Mutations in a nanobody against an archaeal nucleotidyltransferase domain-containing protein

The target was a nucleotidyltransferase domain-containing protein from a Candidatus Pacearchaeota archaeon.

Target sequence: MDKKKSIKIIKEFAKKLGKEYDIERIIFFGSRATGNYSRDSDIDLIIVSEDFKGMNRLQRGVNMYNYWPWIIPVDFICLTKNEFNQLKNKITIVQQAIKEGILFN

Starting nanobody, numbered sequentially along the chain: QVQLVESGGGSVQAGGSLRLSCAASGTTSSINGRGWFRQAPGKEREGVAALHIELDFTYYADSVKGRFTVSLDNAKNTVYLQMNSLKPEDTALYYCAASTGEELRLFNPEVYDYWGQGTQVTVSA

Folding the sequences together gives this model.
Amino acid sequence: MDKKKSIKIIKEFAKKLGKEYDIERIIFFGSRATGNYSRDSDIDLIIVSEDFKGMNRLQRGVNMYNYWPWIIPVDFICLTKNEFNQLKNKITIVQQAIKEGILFN
Amino acid sequence: QVQLVESGGGSVQAGGSLRLSCAASGTTSSINGRGWFRQAPGKEREGVAALHIELDFTYYADSVKGRFTVSLDNAKNTVYLQMNSLKPEDTALYYCAASTGEELRLFNPEVYDYWGQGTQVTVSA
């Protein structure tokens, strides 16, 4: 599935999710965002929301699958605003995602 | 429509400093990325420094990190590149650029919608 189709799916996901979560931003990153992907590559997403406060990281990701009806593999990195801001300025997967990704508001 | 005008280029001896300016005018409210690129003779254009406005995130090439600083004056719609500890290998034509899209790869020149004309920086040994 190419980048354009991935973007369309992510926009639909963000609309569904936004009915239940106050989403500050979504960053689409990884091989499907850069175009250097295989058939089995995941869609990789960072999701930033203050609504993740009080949830552990595993629970945040599991809850996101309720809004992902597509059979395409997806990985979620779910962060609060503060967690995102701390990680973006260190050598992390978040910093790399900013350098290579696509921002959805 | 956005116009970008660079200034501040020139000649300097190694170890010196220069500050480049890039003033934006026109419909600037849609700009979310500002970048500096350079091209030396016989080399490909390369990203030097960039800033994503909403993310408050700055990008630096490894070759300039710690020596160059990108900054934005929102009131003047002007981005600056402060270049310290200049080396002969920094000699190049420097371009500023502006992006209105969602792409975060701000060292990829294809993500930019608007380009300045370039300003020459020459660093002598």

All structures and effects on binding described here were computed, and none was tested by experiment.

1. The first mutant combined S99N and E102R in the nanobody's CDR3. S99 had no steady target contact, while E102 lay against target L103 and shared a backbone hydrogen bond with it. The mutant ranked higher than the start and became the baseline, the design on which further mutations were made. R102 kept that bond, added another to the L103 backbone and rested on target I102, despite the like charge of target K11 nearby. N99 remained out of contact, so the arginine seemed the likelier contributor, although neither mutation was tested alone.

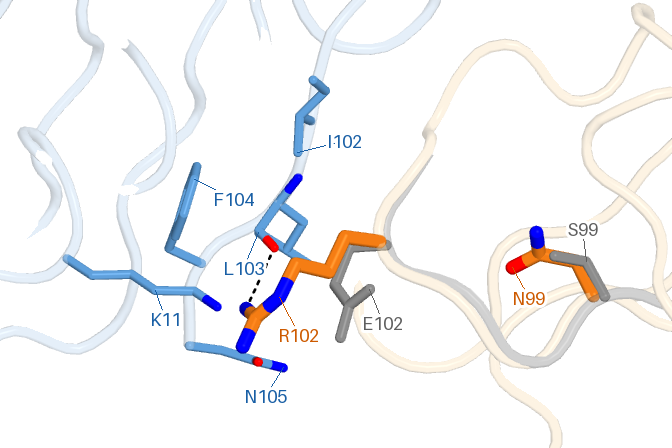
The E102R and S99N mutant near target K11, I102 and L103, with old side chains in gray, new ones in orange and target residues in blue. The close-ups each come from a single predicted structure, whose polar contacts are dashed; some don't hold up in repeat predictions, and the text doesn't count them.

2. N108S shortened a CDR3 residue that had no steady contact with the target. It was predicted to stabilize the complex and joined the baseline. The serine made no lasting contact either, and nanobody R105 eased away from target E100, so the contacts did not explain the gain.

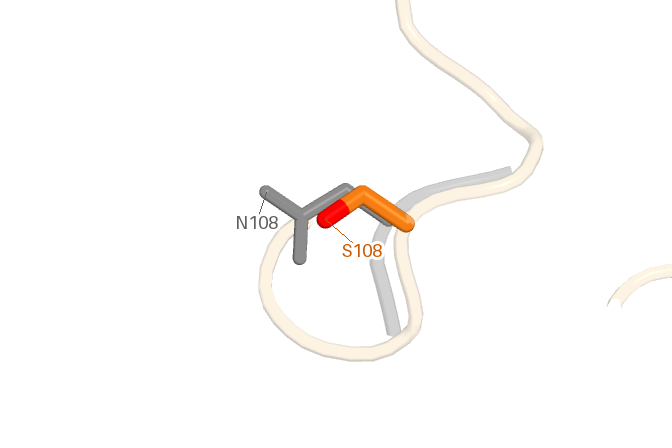
N108S, with no target residue close enough to be drawn.

3. L104Y replaced a CDR3 leucine that nestled among target I27, I98, G101, I102 and L103 and formed a backbone hydrogen bond with G101. This mutant ranked far worse and was discarded. It could not be placed reliably on the target. The largely nonpolar site probably fitted leucine too closely to accept a larger ring with a polar hydroxyl.

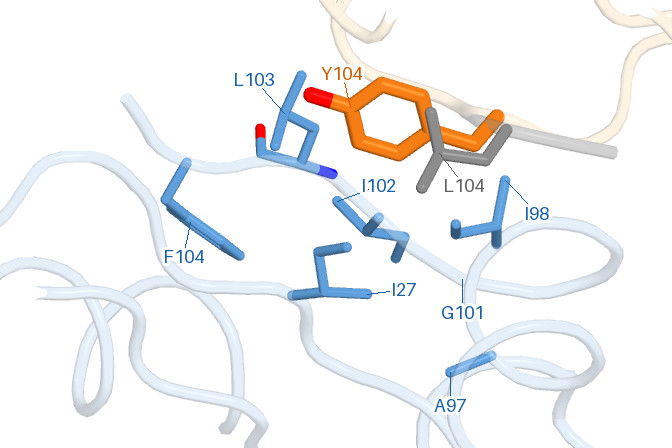
L104Y laid onto the baseline pose, near target I27, I98, G101 and L103.

4. In CDR2, L55D exchanged a leucine that lay against target R25, F84 and I98, with its backbone hydrogen-bonded to target K88. A large destabilization was predicted, and the leucine stayed. No dependable binding arrangement emerged. Even with positive residues nearby, a carboxylate was presumably a poor substitute for hydrocarbon against F84 and I98.

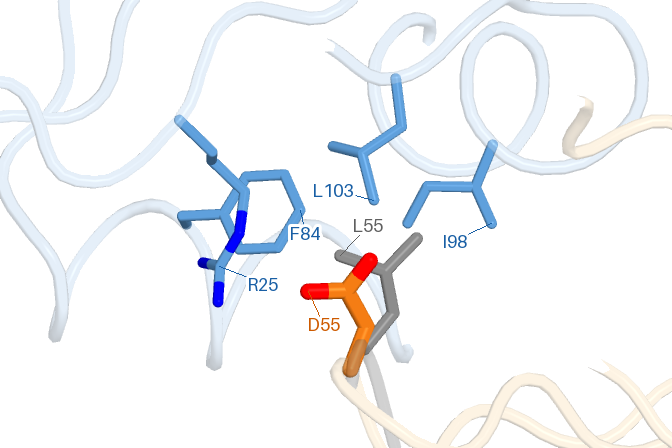
L55D laid onto the baseline pose, beside target R25, F84 and I98.

5. R102G removed the nanobody side chain that rested on target I102 and hydrogen-bonded to the backbone of target L103. The mutant ranked lower and was set aside. Glycine retained only the bond between the two backbones, while nanobody R105 returned to target E100. The lost side-chain contacts may have mattered, or glycine may have made this stretch of CDR3 too flexible.

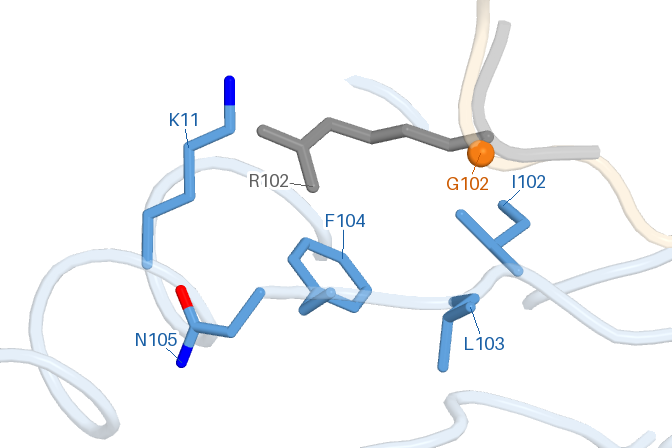
R102G beside target K11, I102 and L103.

6. L55Q was paired with R105G. Nanobody L55 contacted target R25, F84 and I98, whereas R105 only grazed target K99, E100 and G101. The pair ranked far below the baseline and was dropped. The model gave no trustworthy placement. As with aspartate, a polar group at position 55 plausibly disrupted a nonpolar contact, though the glycine could have contributed.

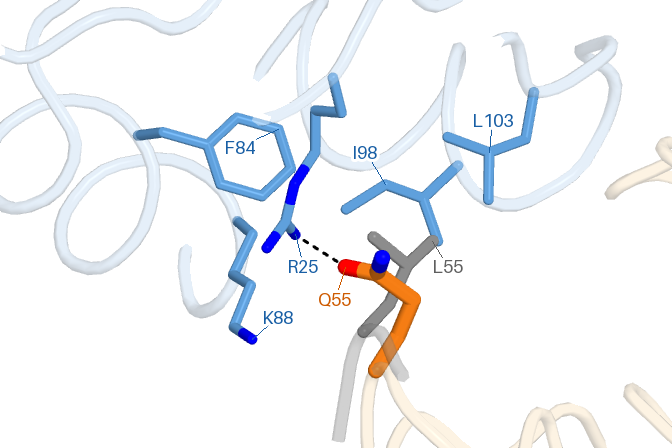
L55Q near target R25, F84, K88 and I98.

7. Y59K and R102D altered CDR2 and CDR3 together. Nanobody Y59 lay along target K99 and hydrogen-bonded to the backbone of target I98, while R102 engaged target I102 and L103. The combination was predicted to destabilize the complex greatly and was not kept. Its position on the target was uncertain. A lysine might have been repelled by K99, and any attraction between the aspartate and target K11 failed to rescue the pair.

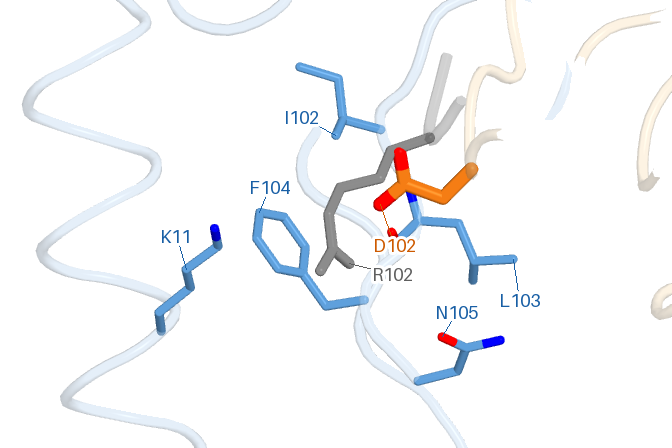
R102D laid onto the baseline pose, near target K11, I102 and L103.

8. H52I changed a CDR2 histidine at the fringe of target L103. It ranked worse, so the histidine remained. Isoleucine merely brushed target I98, and nanobody E54 and R102 settled against L103. Meanwhile, nanobody Y59 lost its hydrogen bond to I98 and R102 left target I102, suggesting that position 52 acted indirectly by positioning other residues.

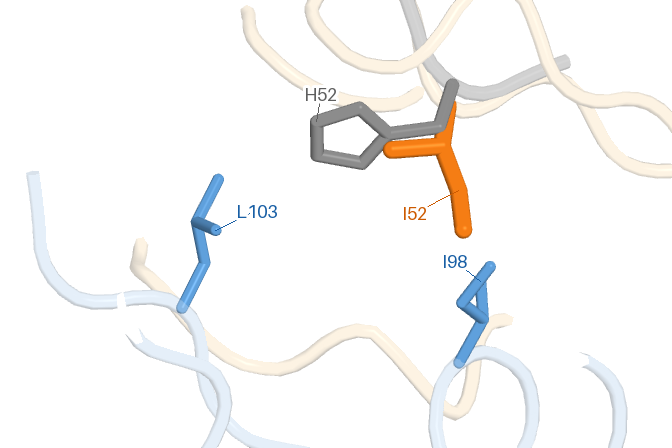
H52I near target I98 and L103.

9. Y59F removed the hydroxyl from the nanobody tyrosine that touched target K99 and bonded to the backbone of target I98. The baseline was retained, as this mutant ranked lower. The ring still lay on K99, but the hydrogen bond was gone. So small a chemical change pointed to the hydroxyl as a useful part of the interface.

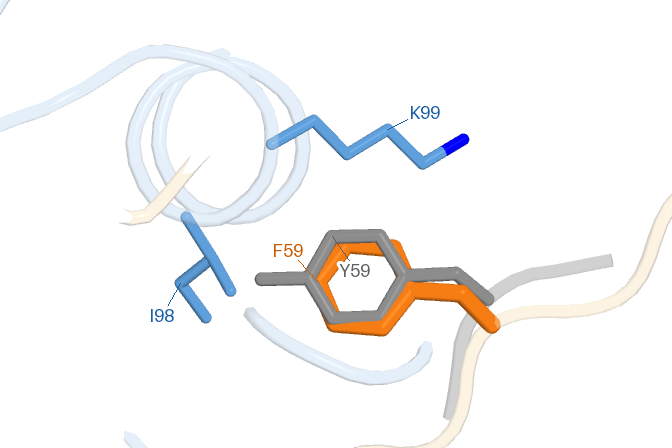
Y59F beside target I98 and K99.

10. E54F was combined with R102V. In CDR2, E54 formed a salt bridge with target R25 and a hydrogen bond with target N105, while nanobody R102 contacted target I102 and L103. Predicted stability fell, and neither mutation was adopted. Phenylalanine only skimmed R25. Valine kept the I102 contact and the bond between backbones, but lacked arginine's additional hydrogen bond. Lost polar interactions at either site could have accounted for the decline.

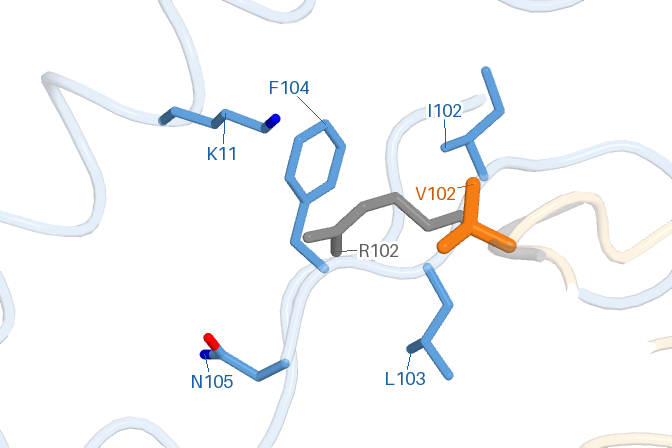
R102V near target K11, I102 and L103.

11. Y59W put a larger ring in place of the nanobody tyrosine that met target I98 and K99. This mutant ranked worse and was not carried forward. Tryptophan pressed against both residues but made no hydrogen bond to the I98 backbone. Added surface apparently did not make up for that bond, consistent with the phenylalanine result.

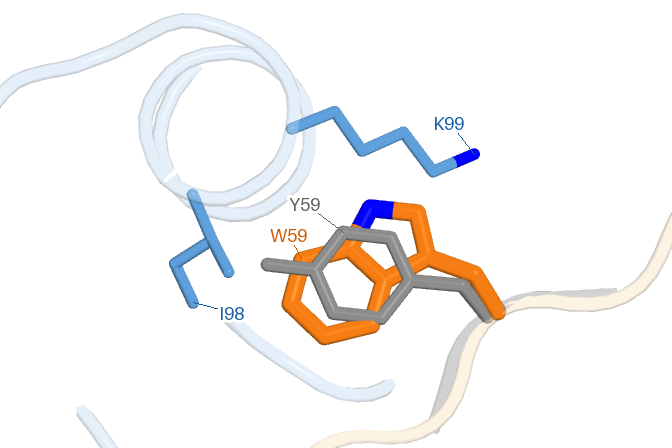
Y59W beside target I98 and K99.

12. D56W and L104I were introduced together. In CDR2, D56 had only slight contact with target K88, whereas nanobody L104 occupied the site lined by target I27, I98 and L103. The mutant ranked much lower and was discarded. No reliable complex was modelled. Isoleucine branches closer to the backbone and may have fitted the site poorly, but the bulky tryptophan was also a possible cause.

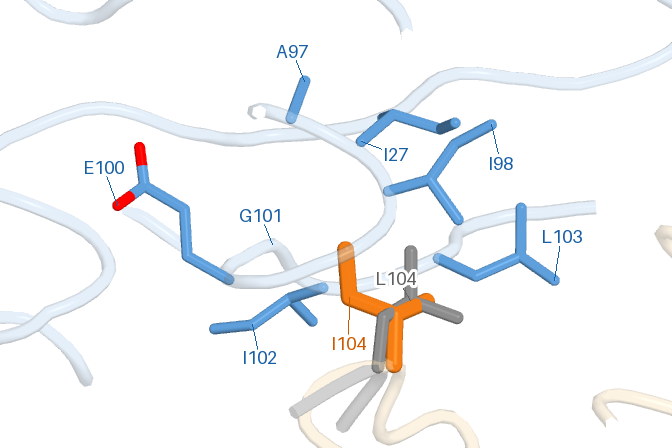
L104I laid onto the baseline pose, among target I27, I98, G101 and L103.

13. F57V accompanied R105K. The CDR2 phenylalanine covered target Q95, I98 and K99, while nanobody R105 lay at the edge of target K99, E100 and G101. A large loss of stability was predicted, leaving the baseline unchanged. Valine touched target K88 and I98 but no longer reached Q95 or K99, and lysine remained peripheral. Losing the broad ring against this helix was the likelier cause, although it was not isolated.

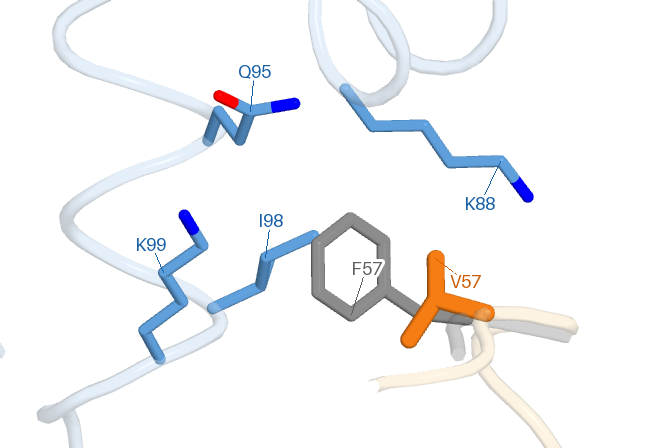
F57V near target K88, Q95, I98 and K99.

14. D56S was tested with Y59W, changing the nanobody aspartate that grazed target K88 and the tyrosine bonded to target I98. The pair ranked lower and was dropped. Serine stayed marginal to K88, and tryptophan again contacted I98 and target K99 without the hydrogen bond. Because Y59W alone had also ranked lower, the result said little about serine.

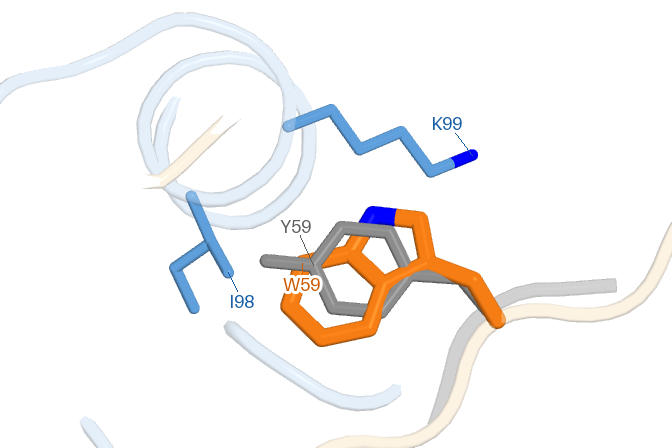
Y59W, from the mutant also carrying D56S, beside target I98 and K99.

15. L55I moved the branch point of the nanobody side chain lying against target R25, F84 and I98. It was predicted to destabilize the complex, and leucine was kept. Isoleucine retained R25, I98 and the backbone bond to target K88, but contacted target L103 instead of F84. Nanobody D56 gained a bond to K88, while Y59 lost its bond to I98. Shape therefore appeared to matter here as well as hydrophobicity.

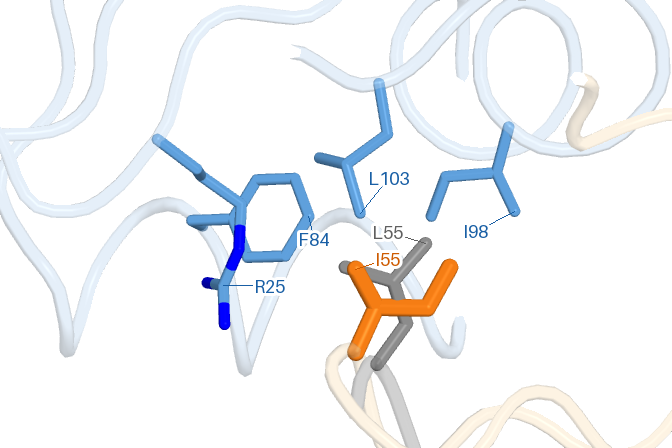
L55I among target R25, F84, I98 and L103.

16. F107L replaced a CDR3 phenylalanine that had no persistent target contact. The mutant ranked better and became the new baseline. Leucine likewise stayed clear of the target. An effect on the loop's conformation was possible, but the contacts offered no explanation.

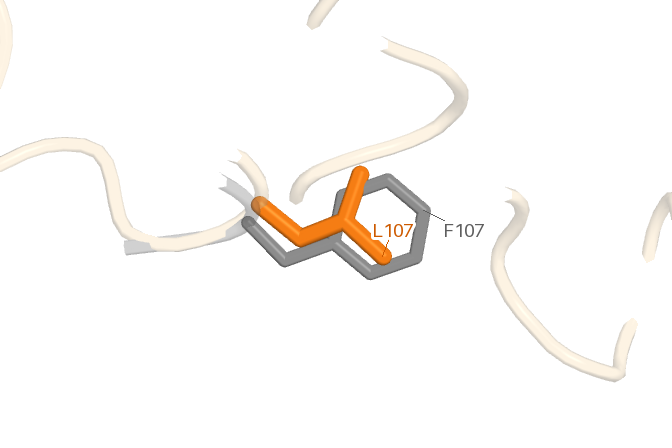
F107L, with no target residue near enough to be shown.

17. H52R and F57T both lay in CDR2, where H52 brushed target L103 and F57 spanned target Q95, I98 and K99. Together they ranked far worse and were not adopted. Arginine remained marginal, and threonine touched only I98. Nanobody E54 also lost its salt bridge to target R25, bonding to it through the backbone instead, and parted from target N105. A small residue at position 57 had again accompanied a large decline, though the arginine may have disturbed the loop too.

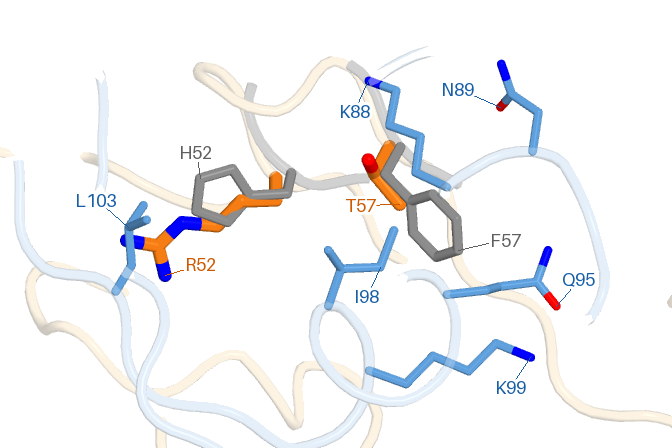
F57T and H52R near target Q95, I98, K99 and L103.

18. R102H replaced the nanobody arginine, which in this baseline rested on target I102 and F104, close to target K11. The ranking was essentially unchanged, and arginine was retained. Histidine kept only the backbone bond with target L103, yet was tolerated where glycine had not been. Arginine's particular contacts thus seemed dispensable, perhaps offset by repulsion from K11, and glycine's flexibility became the more plausible reason for its lower rank.

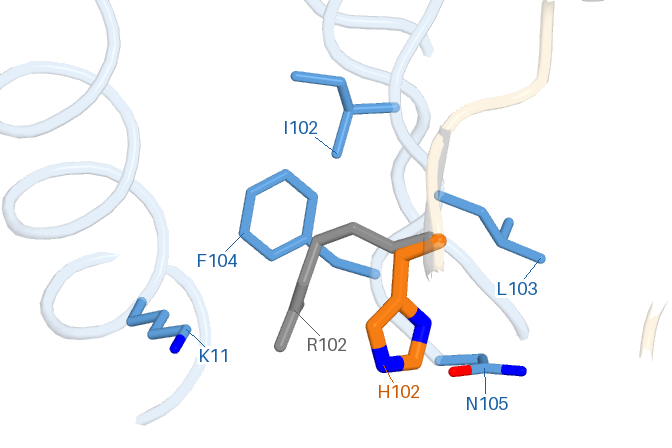
R102H near target K11, I102, L103 and F104.

19. L104D placed a carboxylate at the nanobody position surrounded by target I27, I98, G101, I102 and L103. It was predicted to destabilize the complex severely and was discarded. The nanobody could not be positioned with confidence. Burying a charge among these nonpolar residues was probably costly, and the short side chain would have filled the site poorly.

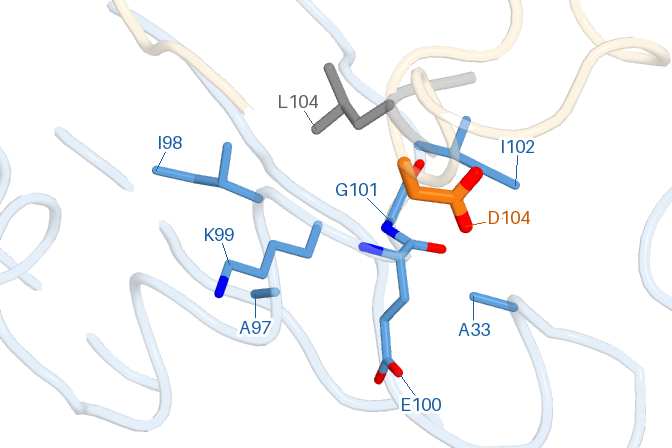
L104D laid onto the baseline pose, near target I98, G101 and I102.

The best design overall was mutant 16, carrying S99N, E102R, F107L and N108S. It ranked far higher than the start, and its interface was predicted with confidence.

Final nanobody: QVQLVESGGGSVQAGGSLRLSCAASGTTSSINGRGWFRQAPGKEREGVAALHIELDFTYYADSVKGRFTVSLDNAKNTVYLQMNSLKPEDTALYYCAANTGRELRLLSPEVYDYWGQGTQVTVSA

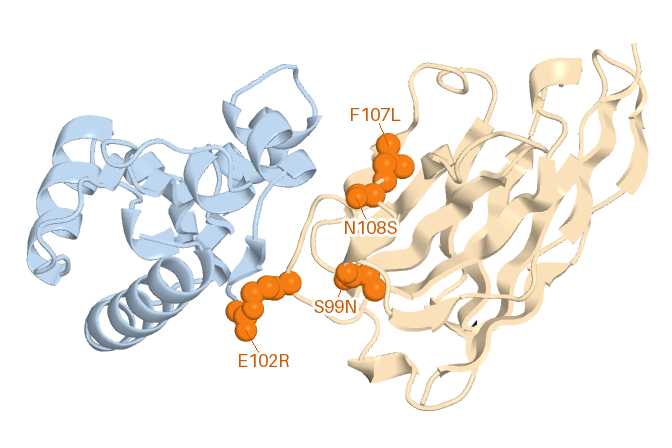
The whole final complex, with the target in pale blue, the nanobody in pale orange and side chains that differ from the start as orange spheres.

The predictions favored leucine at nanobody positions 55 and 104, the first against target F84 and I98 and the second among target I27, I98 and L103. They also favored a broad aromatic ring at position 57, across the helix bearing target Q95, I98 and K99, and a tyrosine at 59 to hydrogen-bond with the I98 backbone. The evidence for position 57 came only from double mutants.

Around this core, the favored design joined the backbones of nanobody residues 102 and 104 to target L103 and G101, with arginine or histidine acceptable at 102. Nanobody E54 and E103 formed salt bridges with target R25 and K3, although neither was tested alone. Histidine was preferred at nanobody position 52, and leucine at 107 and serine at 108 helped without steady target contact. The changes to avoid, by these predictions, were polar, bulky or differently branched replacements for leucines 55 and 104, small residues at 57, loss of the hydroxyl at 59 and glycine at 102.